User: The target is single-stranded DNA-binding protein from Acetobacter, and the binder is a 71-residue minibinder.

Target sequence: MPSVHVLTGHIGKNPEVHTFESGKQKASFSVAVNAGYMKDGEWQDETDWHDVVTFSPELIEKLTANPVKGRLVQVTGPLKPRKYTKQGESSPRTSWETIAFSRASVVFLGGKNTENDGGDNAG

Starting design: SIVERLARQFGFSEREFRRFLRKYLRAQRAGRFGELNPDDRELFLDIIDILRFFMRPRAFRRFIRSVRAEQ

How does the starting design sit on the target?

Expert: Helix 1 of the binder sets L6 and Q9 against target F101, and F10 against target F55. Binder G11, F12 and E16 gather around target K24. Helix 3 spans the site, from hydrogen bonds with target H18, E21 and S22, across F55, to a patch formed by P2, P78, K80 and P81. All structures and binding effects here are computed, and it would take experiments to confirm them.

User: What does G11I do to the binder?

Expert: Predicted affinity falls sharply. G11, in the loop after helix 1, hydrogen bonds through its backbone to target K24, and with isoleucine the binder has no reliable placement. The turn may need a backbone shape that glycine adopts easily and a branched residue resists.

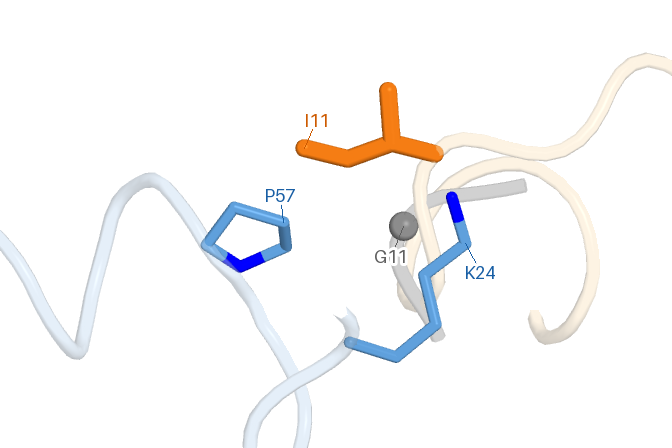
G11I beside target K24 and P57, with the old side chain gray, the new one orange and target residues blue. Here and below, any dashes link polar atoms that lie close in one sampled model; some don't hold up in repeat predictions, and the text doesn't count them.

User: What about F10K?

Expert: Predicted binding is much weaker than for the starting design. Binder F10 rests against target F55, and the lysine candidate cannot be positioned with confidence. A flexible, charged side chain is probably a poor replacement for packing between rings.

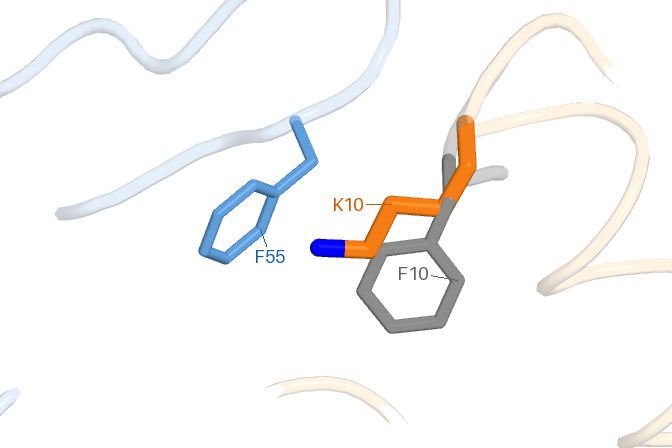
F10K shown with target F55.

User: And F10Y, at the same position?

Expert: This candidate is far inferior by the score. Tyrosine keeps the ring that meets target F55, yet no dependable complex emerges. The site may lack room or a partner for the added hydroxyl.

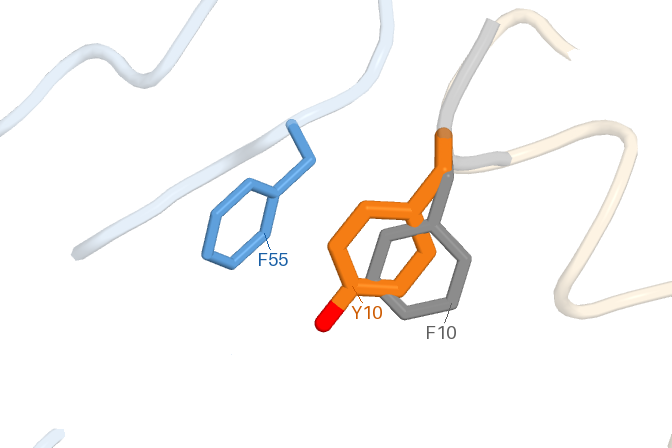
F10Y next to target F55.

User: How do E42F and D49E fare together?

Expert: Predicted affinity falls. In helix 3, E42 grazes target F20, whereas F42 finds no lasting contact. Binder E49 still lies against target K80 but lacks the salt bridge that D49 makes. The longer acid may position its charge less well, though either substitution could be responsible.

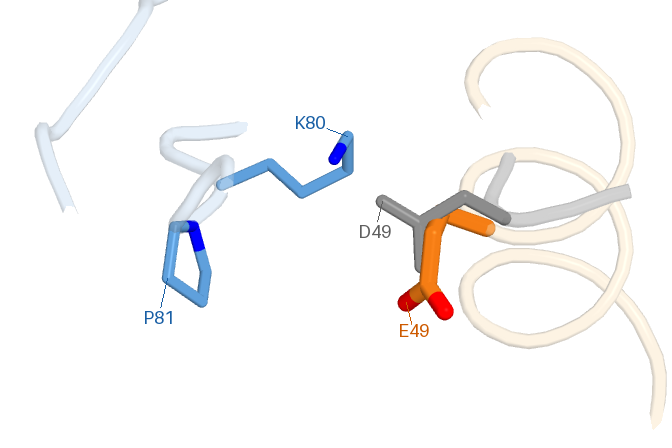
D49E with target K80 and P81.

User: What if E42F comes with G11Y?

Expert: Predicted binding is far weaker. The binder's placement becomes uncertain, so the backbone bond from position 11 to target K24 cannot be assessed. The result fits a need for glycine in the loop, although E42F may contribute.

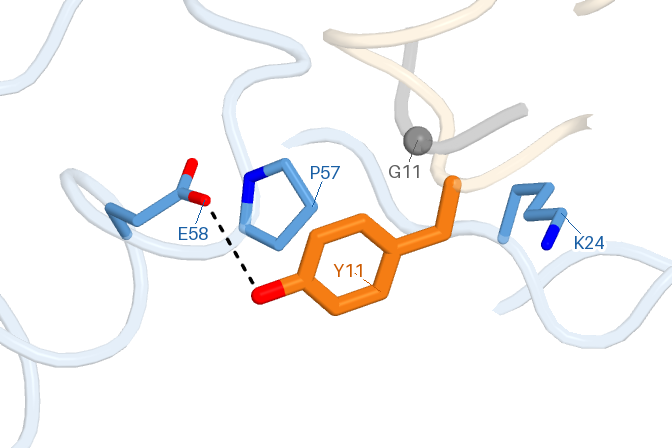
G11Y near target K24, P57 and E58.

User: What happens with R8H and L43Y?

Expert: The pair is inferior to the starting design by the score. Binder H8 loses the glancing contact of R8 with target P57. Binder Y43 meets target F20, K24 and F55 just as leucine does, but nearby D40 loses its hold on target S22, while binder F54 gains contact with target M1. The larger ring may displace the start of helix 3, though its effect is not isolated.

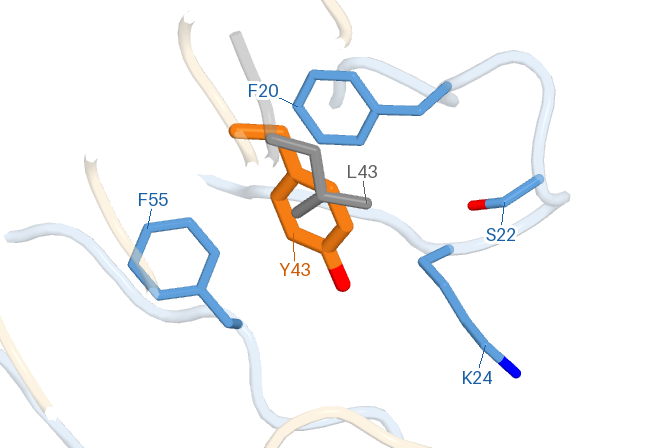
L43Y among target F20, S22, K24 and F55.

User: How about F12H with F53Y?

Expert: Predicted affinity falls steeply. Originally, loop residue F12 leans on target K24, and F53 in helix 3 covers target P2, K80 and P81. Both substitutions add polarity, but without a trustworthy arrangement of the new complex, the cause stays open.

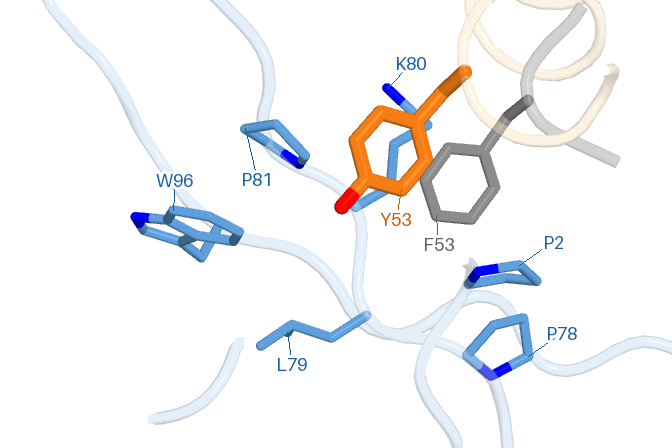
F53Y with target P2, P78, L79, K80, P81 and W96.

User: And N37S with F53H?

Expert: Predicted binding is stronger, making this the best design so far. In the loop before helix 3, S37 hydrogen bonds to target E21, which N37 only rests against. Binder H53 gives up target P2, keeps K80 and P81, and hydrogen bonds to the backbone of L79. Either new bond could explain the gain, and both substitutions carry forward.

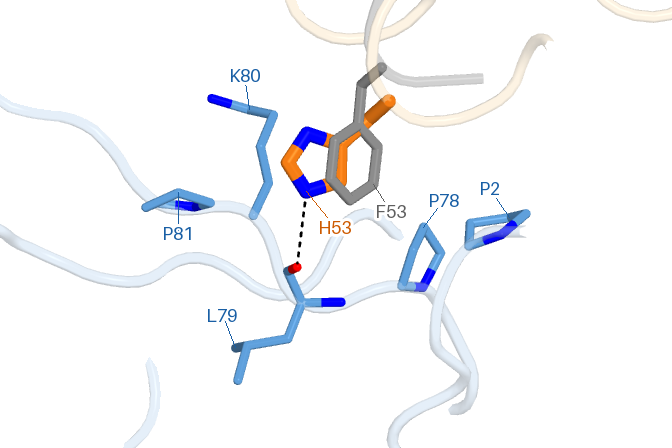
F53H beside target P2, P78, L79, K80 and P81.

User: From there, what does H53N do?

Expert: Predicted affinity falls. Asparagine only brushes target P2 and K80, without histidine's bond to target L79 or its packing against P81. Polarity alone seems insufficient here, and the ring's reach and flat surface probably matter.

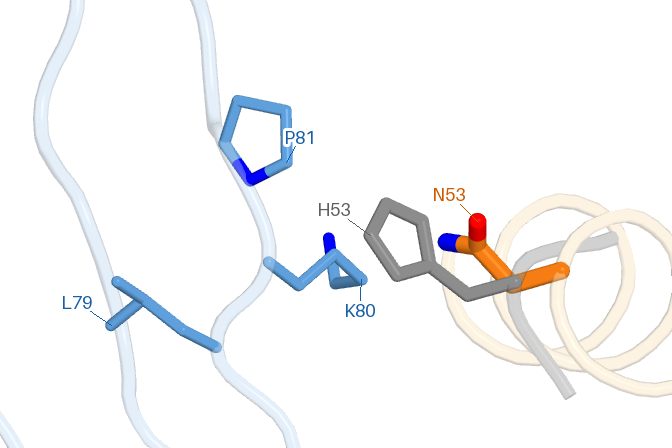
H53N with target L79, K80 and P81.

User: What is the effect of I50E?

Expert: The candidate is far inferior by the score. I50, in helix 3, nestles among target F55, K80, I99 and F101. Glutamate keeps F101 and forms a salt bridge with K80, but loses the other packing. Binder E42 gains a bridge to target R82, while bonds to target E21, S22 and K26 disappear. New charge pairs apparently cannot repay the cost of putting an acid in a largely hydrophobic patch.

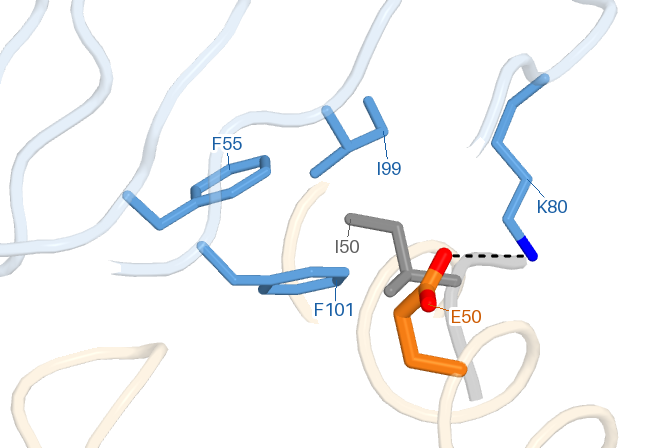
I50E among target F55, K80, I99 and F101.

User: What about D40E and I50L?

Expert: Predicted binding is weaker. Binder E40 trades a hydrogen bond with the target S22 side chain for bonds to the backbone of E21 and S22, staying near the negative charge of E21. Binder L50 keeps target F55, K80 and I99 but loses F101. Shape seems to matter even when chemistry is conserved, though the two effects cannot be separated.

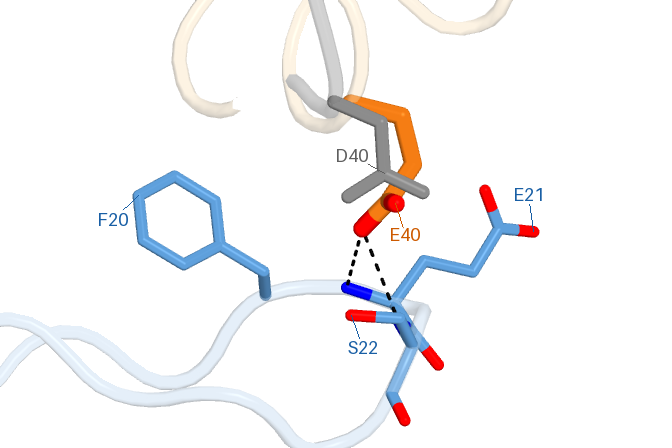
D40E near target F20, E21 and S22.

User: How does V3E with H53S compare?

Expert: It is inferior by the score to the best design so far. Position 3, in helix 1, makes no stable target contact either way. Binder S53 hydrogen bonds to target K80 but lacks histidine's packing and its bond to target L79. The binder also loses the D49 bridge to target K80 and the D40 bond to target S22. As with H53N, the missing ring is a plausible cause.

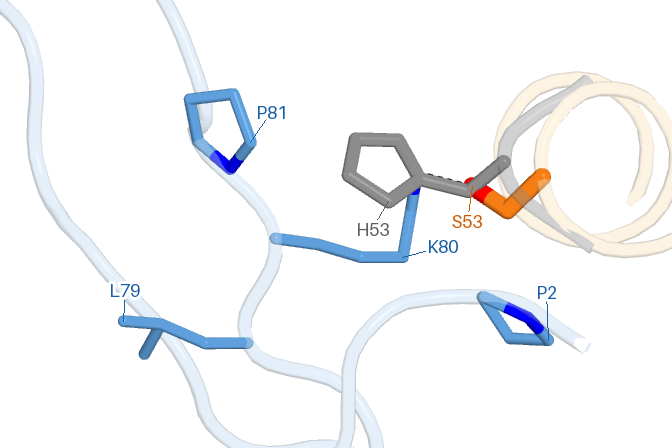
H53S with target P2, L79, K80 and P81.

User: And F10Y combined with E16F?

Expert: Predicted affinity falls a long way, and no credible bound arrangement appears. E16F removes the helix 2 acid that pairs with target K24. Since F10Y alone is already very damaging, this says little about position 16.

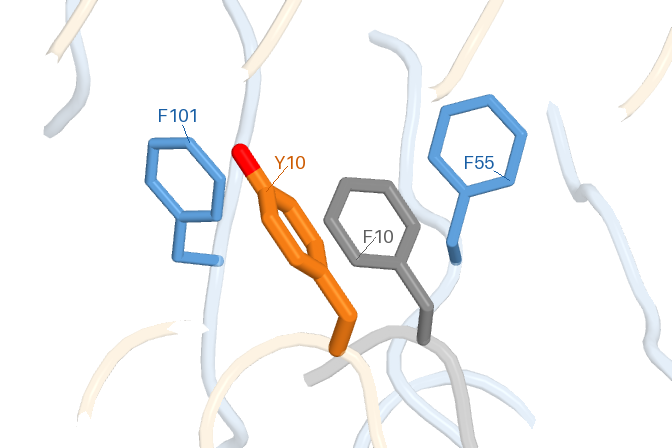
F10Y, with the candidate laid onto the earlier design's pose, beside target F55 and F101.

User: What comes of Q9F and D46N?

Expert: Predicted affinity rises, and both substitutions join the best design so far. Binder Q9 touches target F101 and S102, whereas F9 spreads across T54, F55, S56, I99 and F101, preserving the backbone bond to S56. Binder N46 stays on target F55 but gives up the salt bridge to K26. Binder D40 also loses a bond to target S22, and I50 its contact with target F101. Broader hydrophobic packing may outweigh these losses, but neither substitution is tested alone.

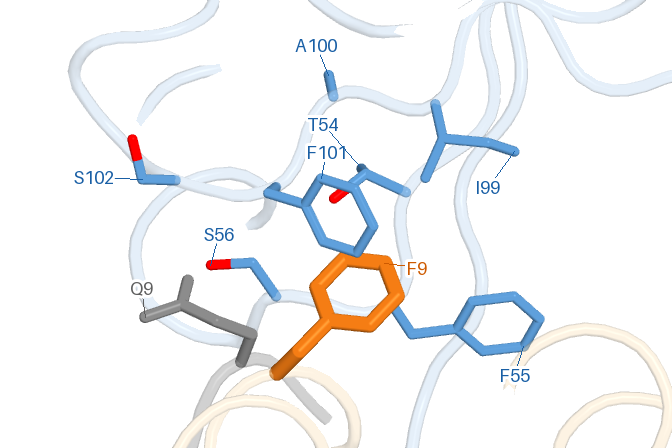
Q9F among target T54, F55, S56, I99 and F101.

User: Does L45R change anything?

Expert: Predicted binding is essentially unchanged. Neither side chain at this helix 3 position engages the target steadily, which probably explains the tolerance. The best design so far keeps L45.

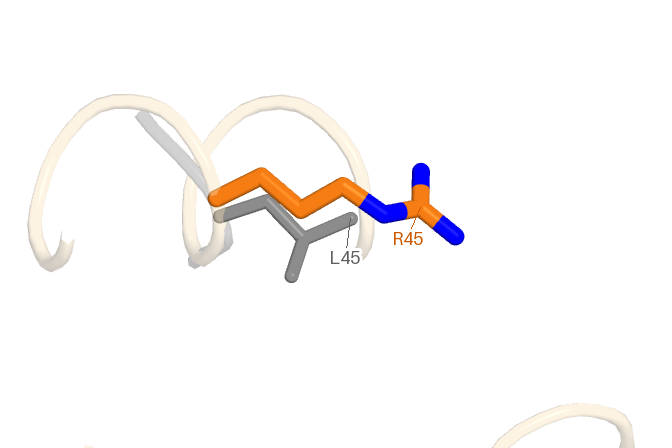
L45R, with no target residue close enough to be drawn.

User: What does L6Y do?

Expert: This candidate is superior by the score and becomes the best design so far. Like leucine, Y6 in helix 1 lies against target F101. Binder I50 now regains F101, and binder F54 picks up target K80. The aromatic ring may fit its partner better and help settle the neighboring packing.

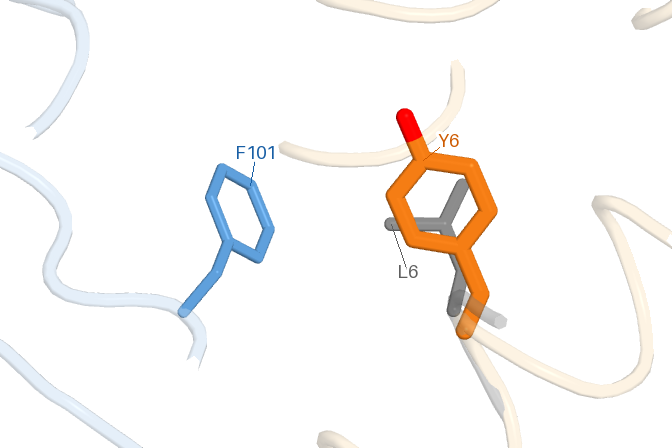
L6Y next to target F101.

User: How about L43A with F54I?

Expert: Predicted binding is much weaker, and the complex has no well-defined geometry. In helix 3, L43 covers target F20, K24 and F55, while F54 covers target P2, P78, K80, I99 and F101. Shrinking both probably leaves those patches underfilled, though each one's share is unknown.

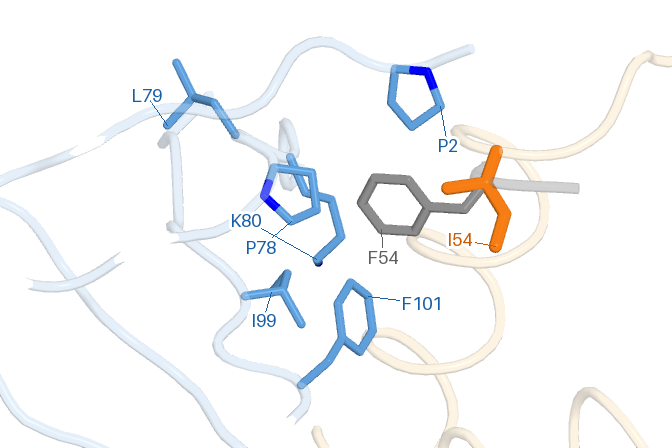
F54I with target P2, P78, K80, I99 and F101.

User: And F10N?

Expert: Predicted affinity falls heavily, with no convincing placement for the binder. Small, polar asparagine presumably cannot replace the ring against target F55. Together with lysine and tyrosine, it suggests that this position needs a fully nonpolar side chain.

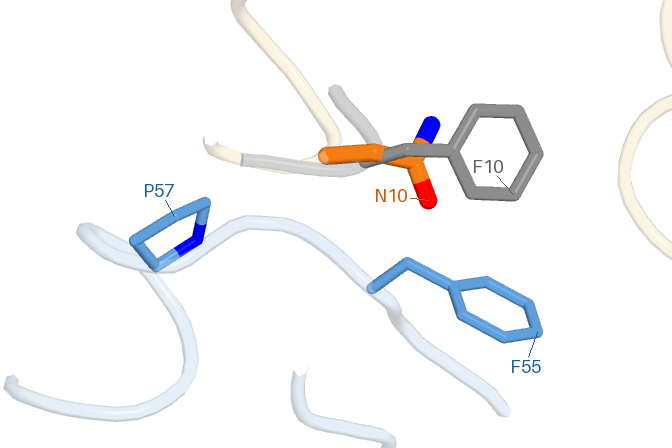
F10N near target F55 and P57.

User: Which design is best overall?

Expert: It is the one carrying L6Y, Q9F, N37S, D46N and F53H. Its predicted binding is far stronger than that of the starting design, and its interface is modelled with confidence.

Final design: SIVERYARFFGFSEREFRRFLRKYLRAQRAGRFGELSPDDRELFLNIIDILRHFMRPRAFRRFIRSVRAEQ

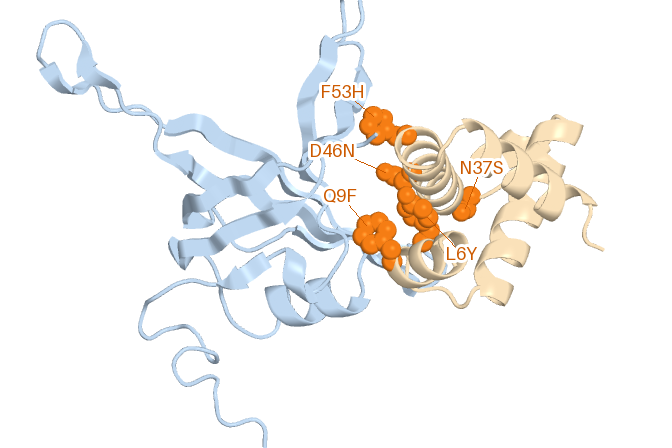
The whole final complex, with the target pale blue, the binder pale orange and side chains that differ from the start as orange spheres.

User: What does this target want from a binder?

Expert: The predictions favor close hydrophobic packing around target F55, I99 and F101. Helix 1 supplies aromatic rings through Y6, F9 and F10, and helix 3 supplies nonpolar bulk through L43, I50 and F54. Single substitutions support the choices at binder positions 6, 10 and 50, while the evidence for 9, 43 and 54 comes from pairs.

Around that core, they favor glycine at binder position 11 and histidine at 53. The histidine ring lies against target K80 and P81, although its bond to L79 is absent from the final complex. Polar binder residues line the edges: E16 and D49 pair with target K24 and K80, and S37, D39 and D40 hydrogen bond to target E21, H18 and S22, respectively.

The predictions argue against polar groups at binder position 10, bulk at 11, an acid at 50, small side chains at 53, and shrinking 43 and 54 together. Where packing and salt bridges are traded in these candidates, the predictions favor the packing.